Student: The target is the protein with UniProt accession O13800.

Target sequence: MNQVTQFSGNSANLMLYWILKSYYSRFDRIMWIDTLGTFNPAALPLPCLEKTMLVRSFDAQGLKDAVDELESNLKSSEDQAYALCIDSFSNPIGLLMAQGNISFAHAFMMTLGRKCRILTRKFRLAVYLSTSLVYIKQLHLSKPALGNSWPFCLDHSYILEDQQHNKCLVHCNQSRKDLLGCSQLFLLLKGSFTHEYLTIDFYNGTPVSVSSKLHVSPSLYHSSTLNSPS

Starting nanobody sequence: DVQLVESGGGLVQPGGSLRLSCAASGRTFSSYAVGWFRQAPGKEREFIGAISGSGGSTYYAVSEKGRFTISRDNSKNTLYLQMNSLRPEDTAVYYCAAKEYFTAVSYSDYDYWGQGTLVTVSS

Folding the sequences together gives this model.
């Protein structure tokens, strides 16, 4: 709950919908920031929609204004639990960078990300972000957009790689162990994962097990944070 | 200060569409967040949605967001509410409202209000 979690890839928004479908009963209020104009209300149950404030923000200032509005809501709400979903965080930042002042765009992004993380520590808030991927040909892999400093604003980062037959492989890109109630990723993109990647099993909307298949690489990033025995 | 006048209300059949306008006069319209509310007979005033001063963010309450769209034209000092697929339960007096600051209490703390325009959805 009180964490900033990123999902990266073309199917990342499906993960945001799945999280809300599974956990909307744990939240009193939901804010969905739609920066792409693609929000699909049919993807969510009516009780979930009734708690949801949809925000359409097509530039970086609009995204900041929405987060400031959420902060005001959190301050005026007694002990209510909130979810913030941003689909997509990378789009308005990318547009700001395209305007030519990269240093300003980077500072803007980092300020906003730190604010989200501070809010999750101060209030009963969970933050779920979607971002795009950038393919790195030399490494034959994709990584989240927004550069090397952005991960410092995140508690968890997962990379979604689309597969055939409505499957998605989930890589754990980053996970903090030191958080109270260290969360396991809830993931269902309609199907099972069959490759050497992180799979999270759901039971009644709660994570009950985490499994991974280690890729040929001995880098245990996929398993070391989630499969470690107590 | 800003003065607000709604227009475009009237009688419409179920499934129909209607566009409400809110004309603003007074000081610079672009410095205000503006929103739409409605009040059905015997019910409390309900927040529909709002739009930031720049128009960069629009806010929608509840499931109506698929049928209603809020927009603004700062060159004409006008706020719009486009309503599609209207139902009898959309019958209400519709109000526009404005505030200089957008806060958590923004759903109840609008400073300036129009007189309202009646929308009736009936066969």
């Amino acid at each position: 709950m009180n964490q900033v979690t990123q999902f990266s890839g073309n199917s990342a928004n499906l993960m945001l919908y799945w999280i809300l479908k599974s956990y909307y009963s744990r939240f009193d209020r939901i804010m969905w920031i739609d920066t792409l104009g693609t929000f699909n209300p049919a993807a969510l149950p009516l009780p979930c929609l009734e708690k949801t404030m949809l925000v359409r923000s097509f530039d970086a200032q609009g995204l900041k204004d929405a987060v400031d509005e959420l902060e005001s809501n959190l301050k005026s709400s007694e002990d209510q639990a909130y979810a913030l979903c941003i689909d997509s965080f990378s789009n308005p930042i990318g547009l700001l960078m395209a305007q030519g002042n990269i240093s300003f765009a980077h500072a803007f992004m980092m300020t906003l990300g730190r604010k989200c993380r501070i809010l999750t520590r101060k209030f009963r808030l969970a933050v779920y972000l979607s971002t795009s991927l950038v393919y790195i040909k030399q490494l034959h892999l994709s990584k989240p957009a927004l550069g090397n400093s952005w991960p410092f604003c995140l508690d968890h980062s997962y990379i979604l790689e689309d597969q055939q037959h409505n499957k998605c492989l989930v890589h754990c890109n980053q996970s903090r162990k030191d958080l109270l109630g260290c969360s396991q990723l809830f993931l269902l993109l309609k199907g099972s994962f069959t490759h050497e990647y992180l799979t999270i099993d759901f039971y009644n909307g709660t994570p009950v097990s985490v499994s991974s298949k280690l890729h040929v690489s001995p880098s245990l990033y996929h398993s070391s944070t989630l499969n470690s025995p107590s | 200060d800003v003065q607000l006048v709604e227009s475009g209300g009237g009688l419409v059949q179920p499934g129909g569409s209607l566009r409400l306008s809110c004309a603003a006069s007074g000081r610079t319209f672009s410095s205000y967040a503006v929103g739409w509310f409605r009040q059905a007979p015997g019910k409390e005033r309900e927040f529909i949605g709002a739009i930031s001063g720049s128009g960069g963010s629009t806010y929608y309450a509840v499931s109506e967001k698929g049928r209603f769209t809020i927009s603004r034209d700062n060159s004409k000092n006008t706020l719009y509410l486009q309503m599609n697929s209207l139902r009898p339960e959309d019958t209400a007096v519709y109000y526009c409202a404005a505030k200089e600051y957008f806060t958590a209490v923004s759903y109840s703390d609008y400073d300036y209000w129009g007189q309202g325009t009646l929308v009736t959805v009936s066969s």

Tutor: All structures and binding effects here are computed predictions, not experimental measurements.

Student: The first step is A104S in the binder, numbering each chain sequentially. What happens?

Tutor: A104, in CDR3, rests against target N73. With serine, predicted binding is about unchanged, so the starting design remains the current lead. S104 only grazes N73. Binder S52 and S54 gain hydrogen bonds to target E69, perhaps offset by contacts lost elsewhere.

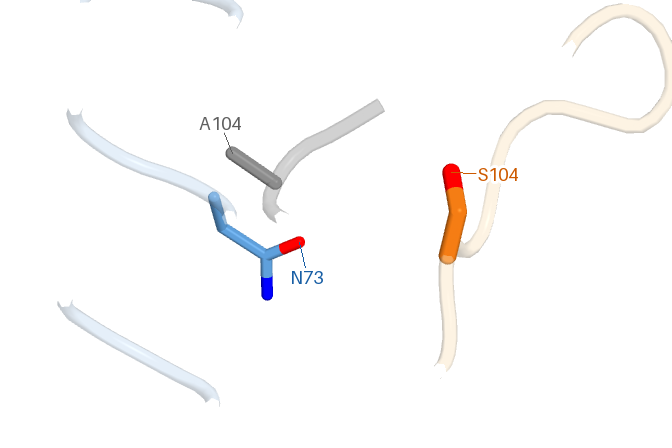
A104S beside target N73, with the old binder overlaid on the new pose, the old side chain gray, the new one orange and target residues blue. Only one of the repeated predictions is pictured each time, with dashes for its possible hydrogen bonds; the text goes by what most predictions agree on, which may be fewer bonds.

Student: What about T103R, next door?

Tutor: T103 hydrogen-bonds through its backbone to target E69. The change makes little difference to predicted binding and is not kept. Arginine merely brushes target E69 and S72, so a positive charge near a glutamate does not guarantee a salt bridge.

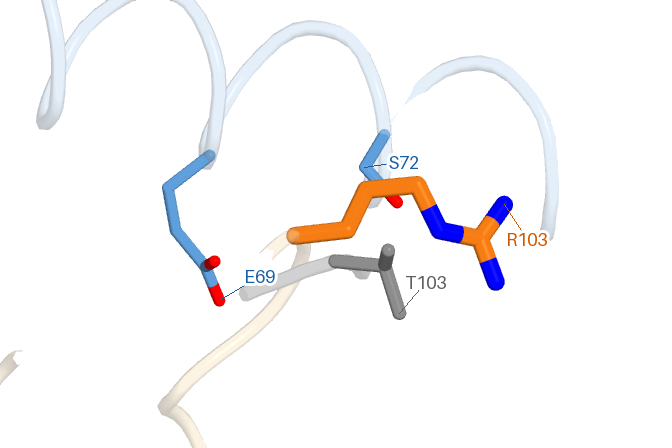
T103R with target E69 and S72.

Student: And A61T?

Tutor: A61 is a framework residue in faint contact with target T52. Threonine is predicted to impair binding, so alanine stays. The binder can no longer be placed reliably on the target. A branched side chain may fit poorly between binder Y60 and V62, which both bond to the target's backbone.

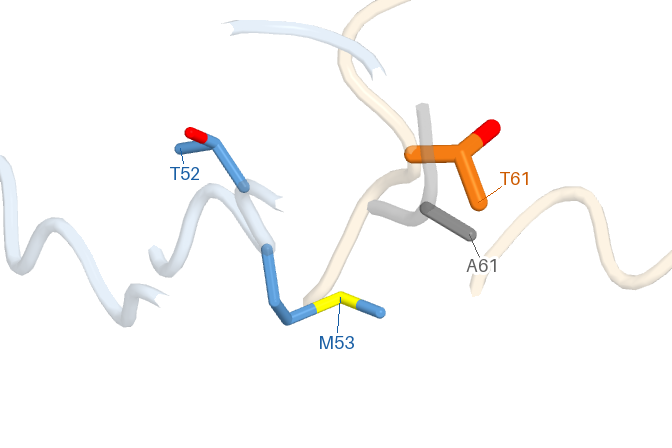
A61T with target T52 and M53.

Student: What does S106F do?

Tutor: S106, in CDR3, has no consistent contact with the target. Predicted binding is probably reduced, and the change is dropped. The ring lies against target M31, M53, E69 and N73, but accommodating its bulk beside polar groups may cost more than the packing returns.

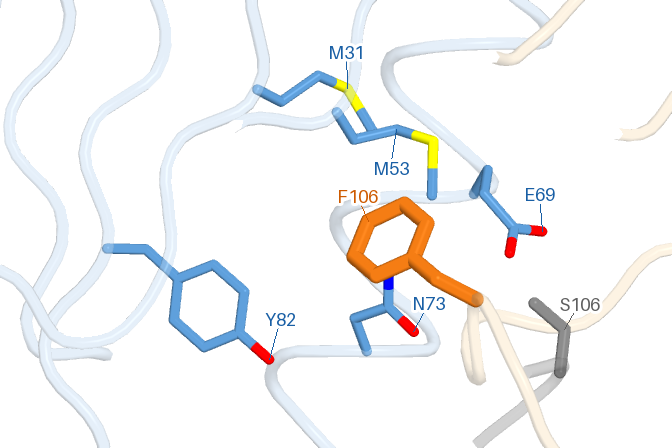
S106F with target M31, M53, E69, N73 and Y82, the old binder overlaid on the new pose.

Student: How does T58Y fare?

Tutor: T58, in CDR2, shares a backbone-to-backbone hydrogen bond with target R56. Tyrosine is predicted to improve binding, and this becomes the current lead. It keeps that bond and packs against target F58, an aromatic pairing that plausibly explains the gain. Elsewhere, binder S54 gains a hydrogen bond to target D65, and binder S63 meets target E50.

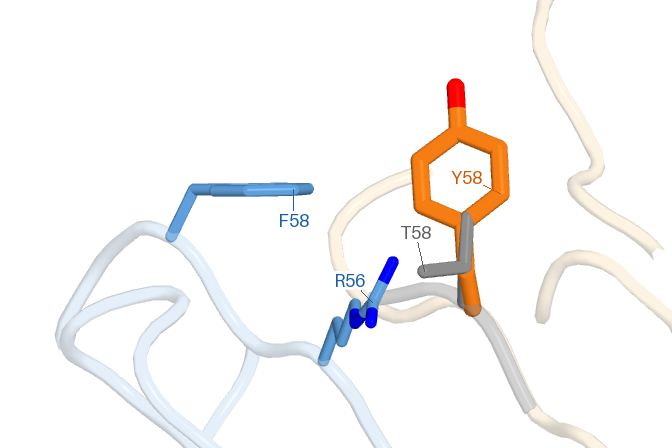
T58Y with target R56 and F58.

Student: What about Y58T+V105I+S108E?

Tutor: Y58 holds target R56 and F58. In CDR3, V105 skims target M53 and S108 has no regular partner. The combination is expected to hurt, though with some doubt, and the current lead stands. I105 packs against M53, E108 finds no partner, and T58 loses F58. That lost ring contact is a likely cause, but this step does not isolate it.

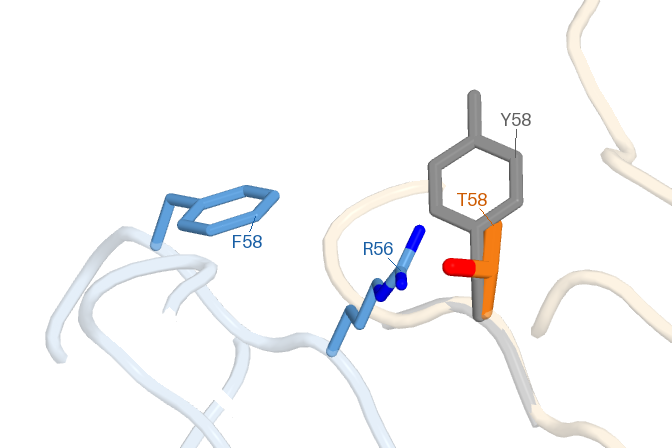
Y58T with target R56 and F58.

Student: And Y58T+Y59F+V62I?

Tutor: Besides Y58's contacts with target R56 and F58, Y59 in CDR2 lies against target M53, V55 and E69, and framework V62 against target L49, T52 and L54. Predicted binding is about the same, so nothing is carried forward. The binder shifts, however: F59 meets target R29, T52 and M53, I62 reaches target S72, and T58 just brushes R29. With a different pose, this says little about the original contacts.

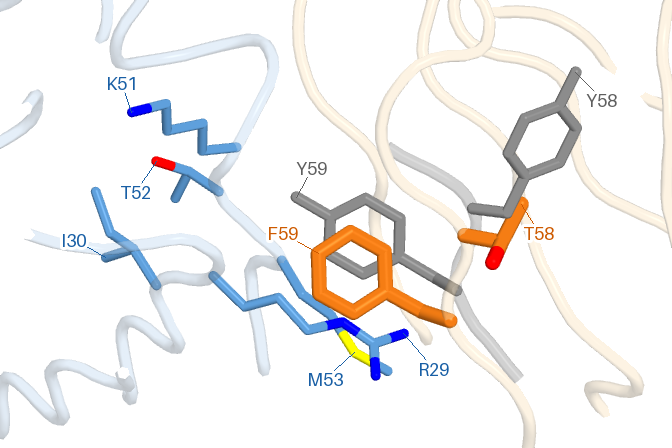
Y58T+Y59F with target R29, T52 and M53, the old binder overlaid on the new pose.

Student: What comes of Y58T+A104R?

Tutor: Y58 again starts on target R56 and F58, while A104 lightly touches target E69. This variant is predicted to bind slightly more weakly and is set aside. R104 makes a backbone hydrogen bond to E69 and packs against target N73. That may not repay the loss of the F58 contact and of hydrogen bonds to target D65 and G62.

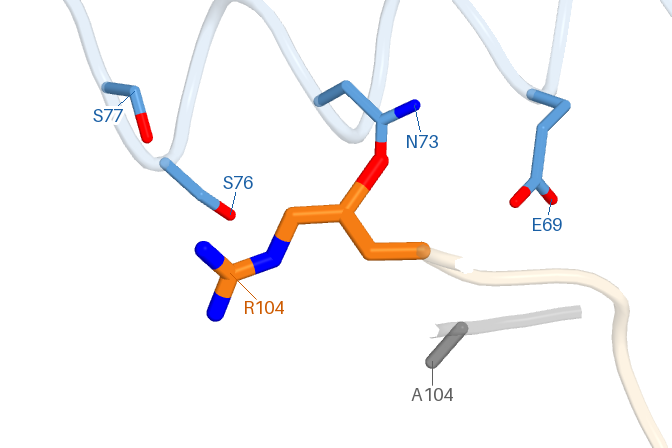
A104R with target E69, N73, S76 and S77.

Student: How about S54R+Y58D?

Tutor: S54, in CDR2, hydrogen-bonds to target D65, and Y58 contacts target R56 and F58. Predicted binding is reduced, so neither change stays. Yet R54 forms a salt bridge with D65, and D58 forms one with R56 while still touching F58. The contacts do not explain the result, though the cost of stripping water from charged groups could contribute.

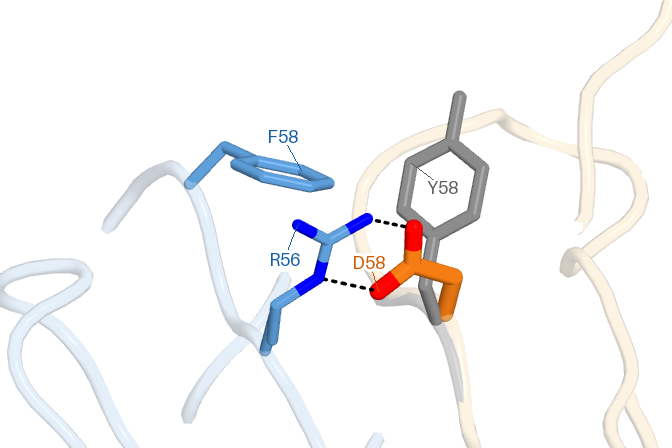
Y58D with target R56 and F58.

Student: And S52T+G53S+Y58E?

Tutor: All are in CDR2. S52 grazes target D65, G53 has no lasting contact, and Y58 sits against target R56 and F58. Together the changes are expected to help, and all three enter the current lead. E58 keeps the backbone bond and adds a salt bridge to R56, while binder T52 and S53 have no stable partners. The backbones of binder V105 and S106 now bond to target E69. Glutamate's longer reach may suit R56 better than aspartate's, but no single change can take the credit.

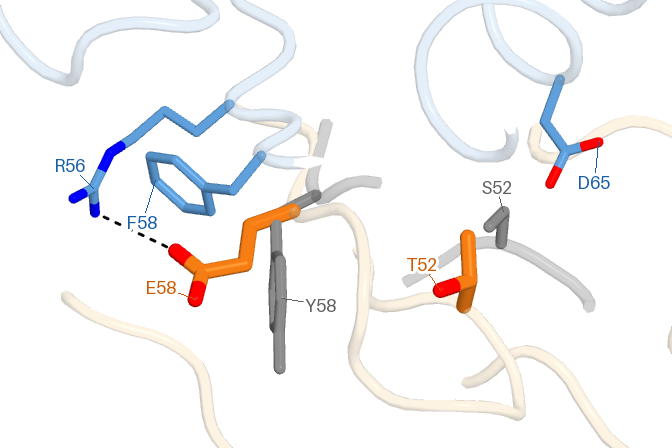
S52T+Y58E with target R56, F58 and D65.

Student: What does S106L do from there?

Tutor: S106 now has that backbone bond to target E69. Leucine is predicted to impair binding, so serine stays. L106 loses the bond and only skims target R29, E69, N73 and S76, while binder V62 loses its packing on target L49, T52 and L54. The larger side chain may disturb how the binder sits.

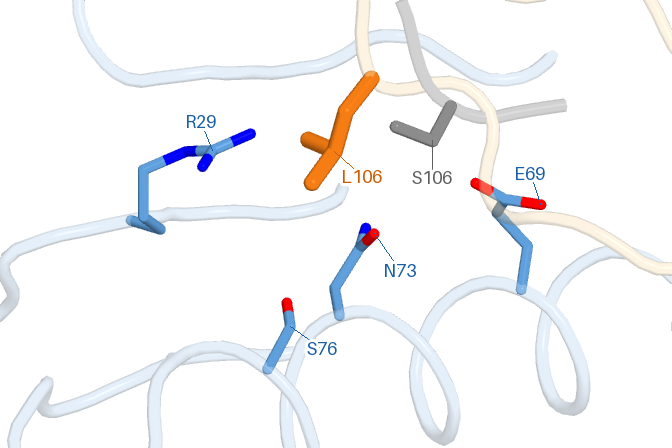
S106L with target R29, E69, N73 and S76.

Student: What about S57T+T103R+S106F?

Tutor: Binder S57, in CDR2, hydrogen-bonds to the target's own S57. T103 has no firm contact, and S106 bonds to target E69. Predicted binding is essentially unchanged, and the current lead holds. T57 makes only glancing contacts and R103 no steady ones. F106 keeps the backbone bond and packs against target M31, E69 and N73, while binder Y59 loses E69. Gains and losses may cancel.

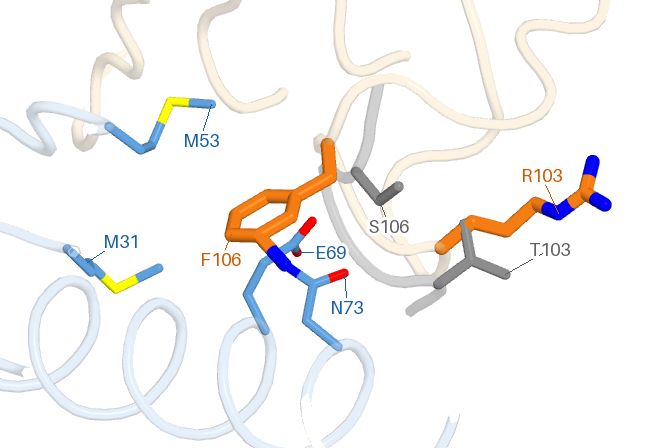
T103R+S106F with target M31, M53, E69 and N73.

Student: And S57T+F102S?

Tutor: Binder S57 bonds to target S57, while F102, in CDR3, has no persistent contact at this point. The pair is predicted to improve binding and gives the new current lead. T57 keeps the hydrogen bond and adds packing on target S57, S102 stays unengaged, and binder S63 regains target E50. Threonine's extra methyl may help, as may removing an idle ring, but the effects cannot be separated.

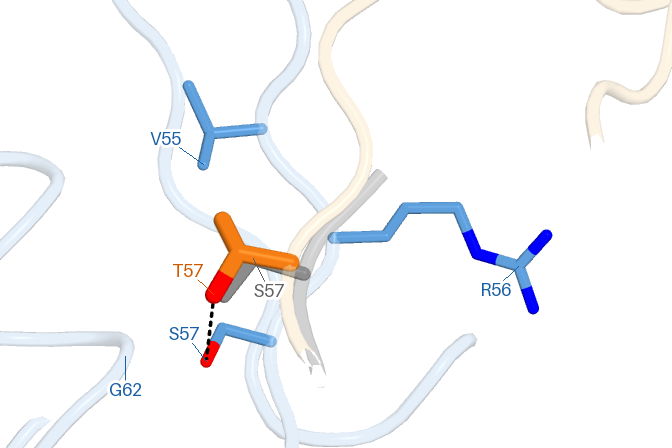
S57T with target V55, R56, S57 and G62.

Student: How does A104L+S106Y turn out?

Tutor: A104 brushes target E69 and S72. S106 now packs against target M53 and E69, bonding to E69 through both backbone and side chain. The variant is predicted to bind more weakly and is not kept. L104 packs on E69 and S72, but Y106 loses the side-chain bond. Hydrogen bonds from binder T57 to target S57 and from binder V62 to target T52 also disappear, suggesting that bulk here unsettles the wider interface.

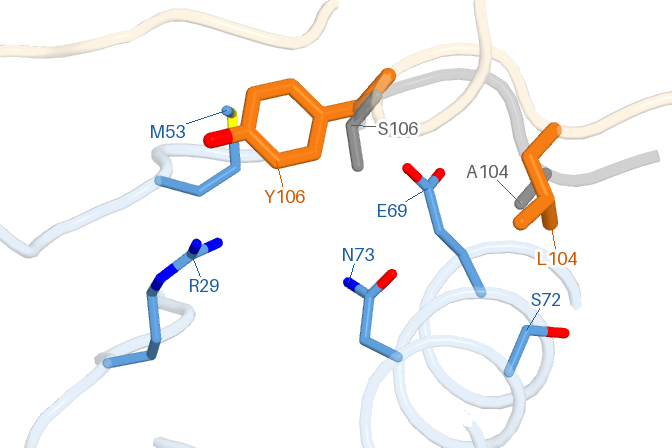
A104L+S106Y with target R29, M53, E69, S72 and N73.

Student: What about Y59F+V105L?

Tutor: Y59 rests on target M53, V55 and E69, and the V105 backbone bonds to E69. Predicted binding stays about level, so neither is adopted. F59 packs against target V55, D65, A66 and E69, and L105 keeps the backbone bond. The tyrosine hydroxyl therefore seems dispensable, at least in this combination.

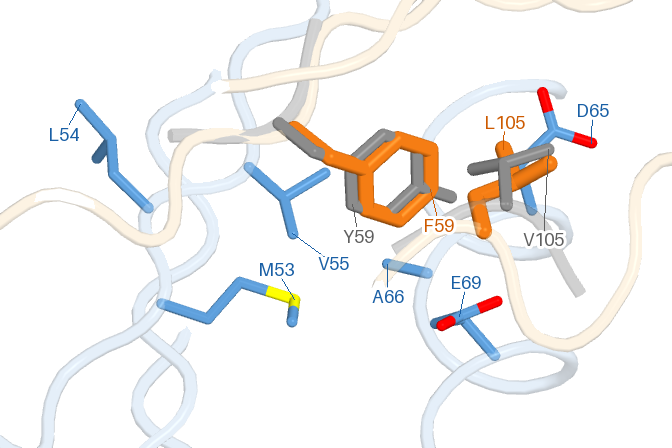
Y59F+V105L with target M53, V55, D65, A66 and E69.

Student: Which design is best overall?

Tutor: The one carrying S52T+G53S+S57T+T58E+F102S relative to the start. Its predicted binding is greatly improved, with moderate confidence in the modelled interface.

Final sequence: DVQLVESGGGLVQPGGSLRLSCAASGRTFSSYAVGWFRQAPGKEREFIGAITSSGGTEYYAVSEKGRFTISRDNSKNTLYLQMNSLRPEDTAVYYCAAKEYSTAVSYSDYDYWGQGTLVTVSS

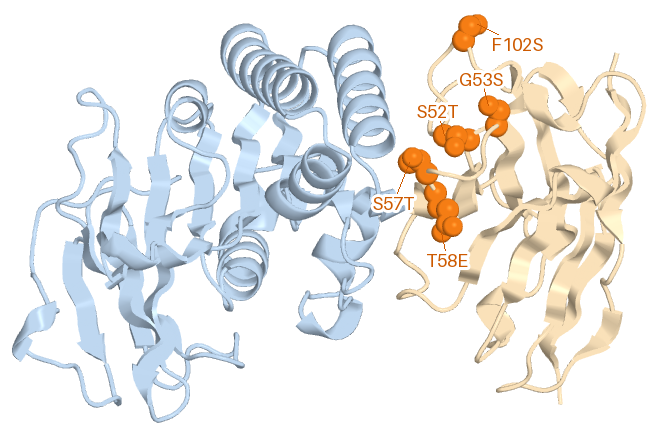
The final complex, with the target pale blue, the binder pale orange and side chains that differ from the start as orange spheres.

Student: So what does this target want from a binder?

Tutor: The predictions favor backbone pairing along a target strand, with binder E58, Y60 and V62 bonding to target R56, L54 and T52 respectively. Aromatic and nonpolar side chains support it: binder F47, Y59 and Y107 cover target M53, while Y60 and V62 cover L54. Position 59 appears to accept either tyrosine or phenylalanine.

At binder position 57, they favor a small hydroxyl-bearing residue facing target S57. At 58, tyrosine is predicted to help by itself, probably by reaching target F58. Glutamate belongs to a still better combination, although its salt bridge to R56 is not evident in the final model. In CDR3, they favor backbone bonds from 105 and 106 to target E69, with a small serine at 106.

They argue against threonine at 61 and against bulk at 104 or 106, which never comes with better predicted binding. Extra packing or a new salt bridge is not enough by itself, so check what the rest of the interface gives up for it.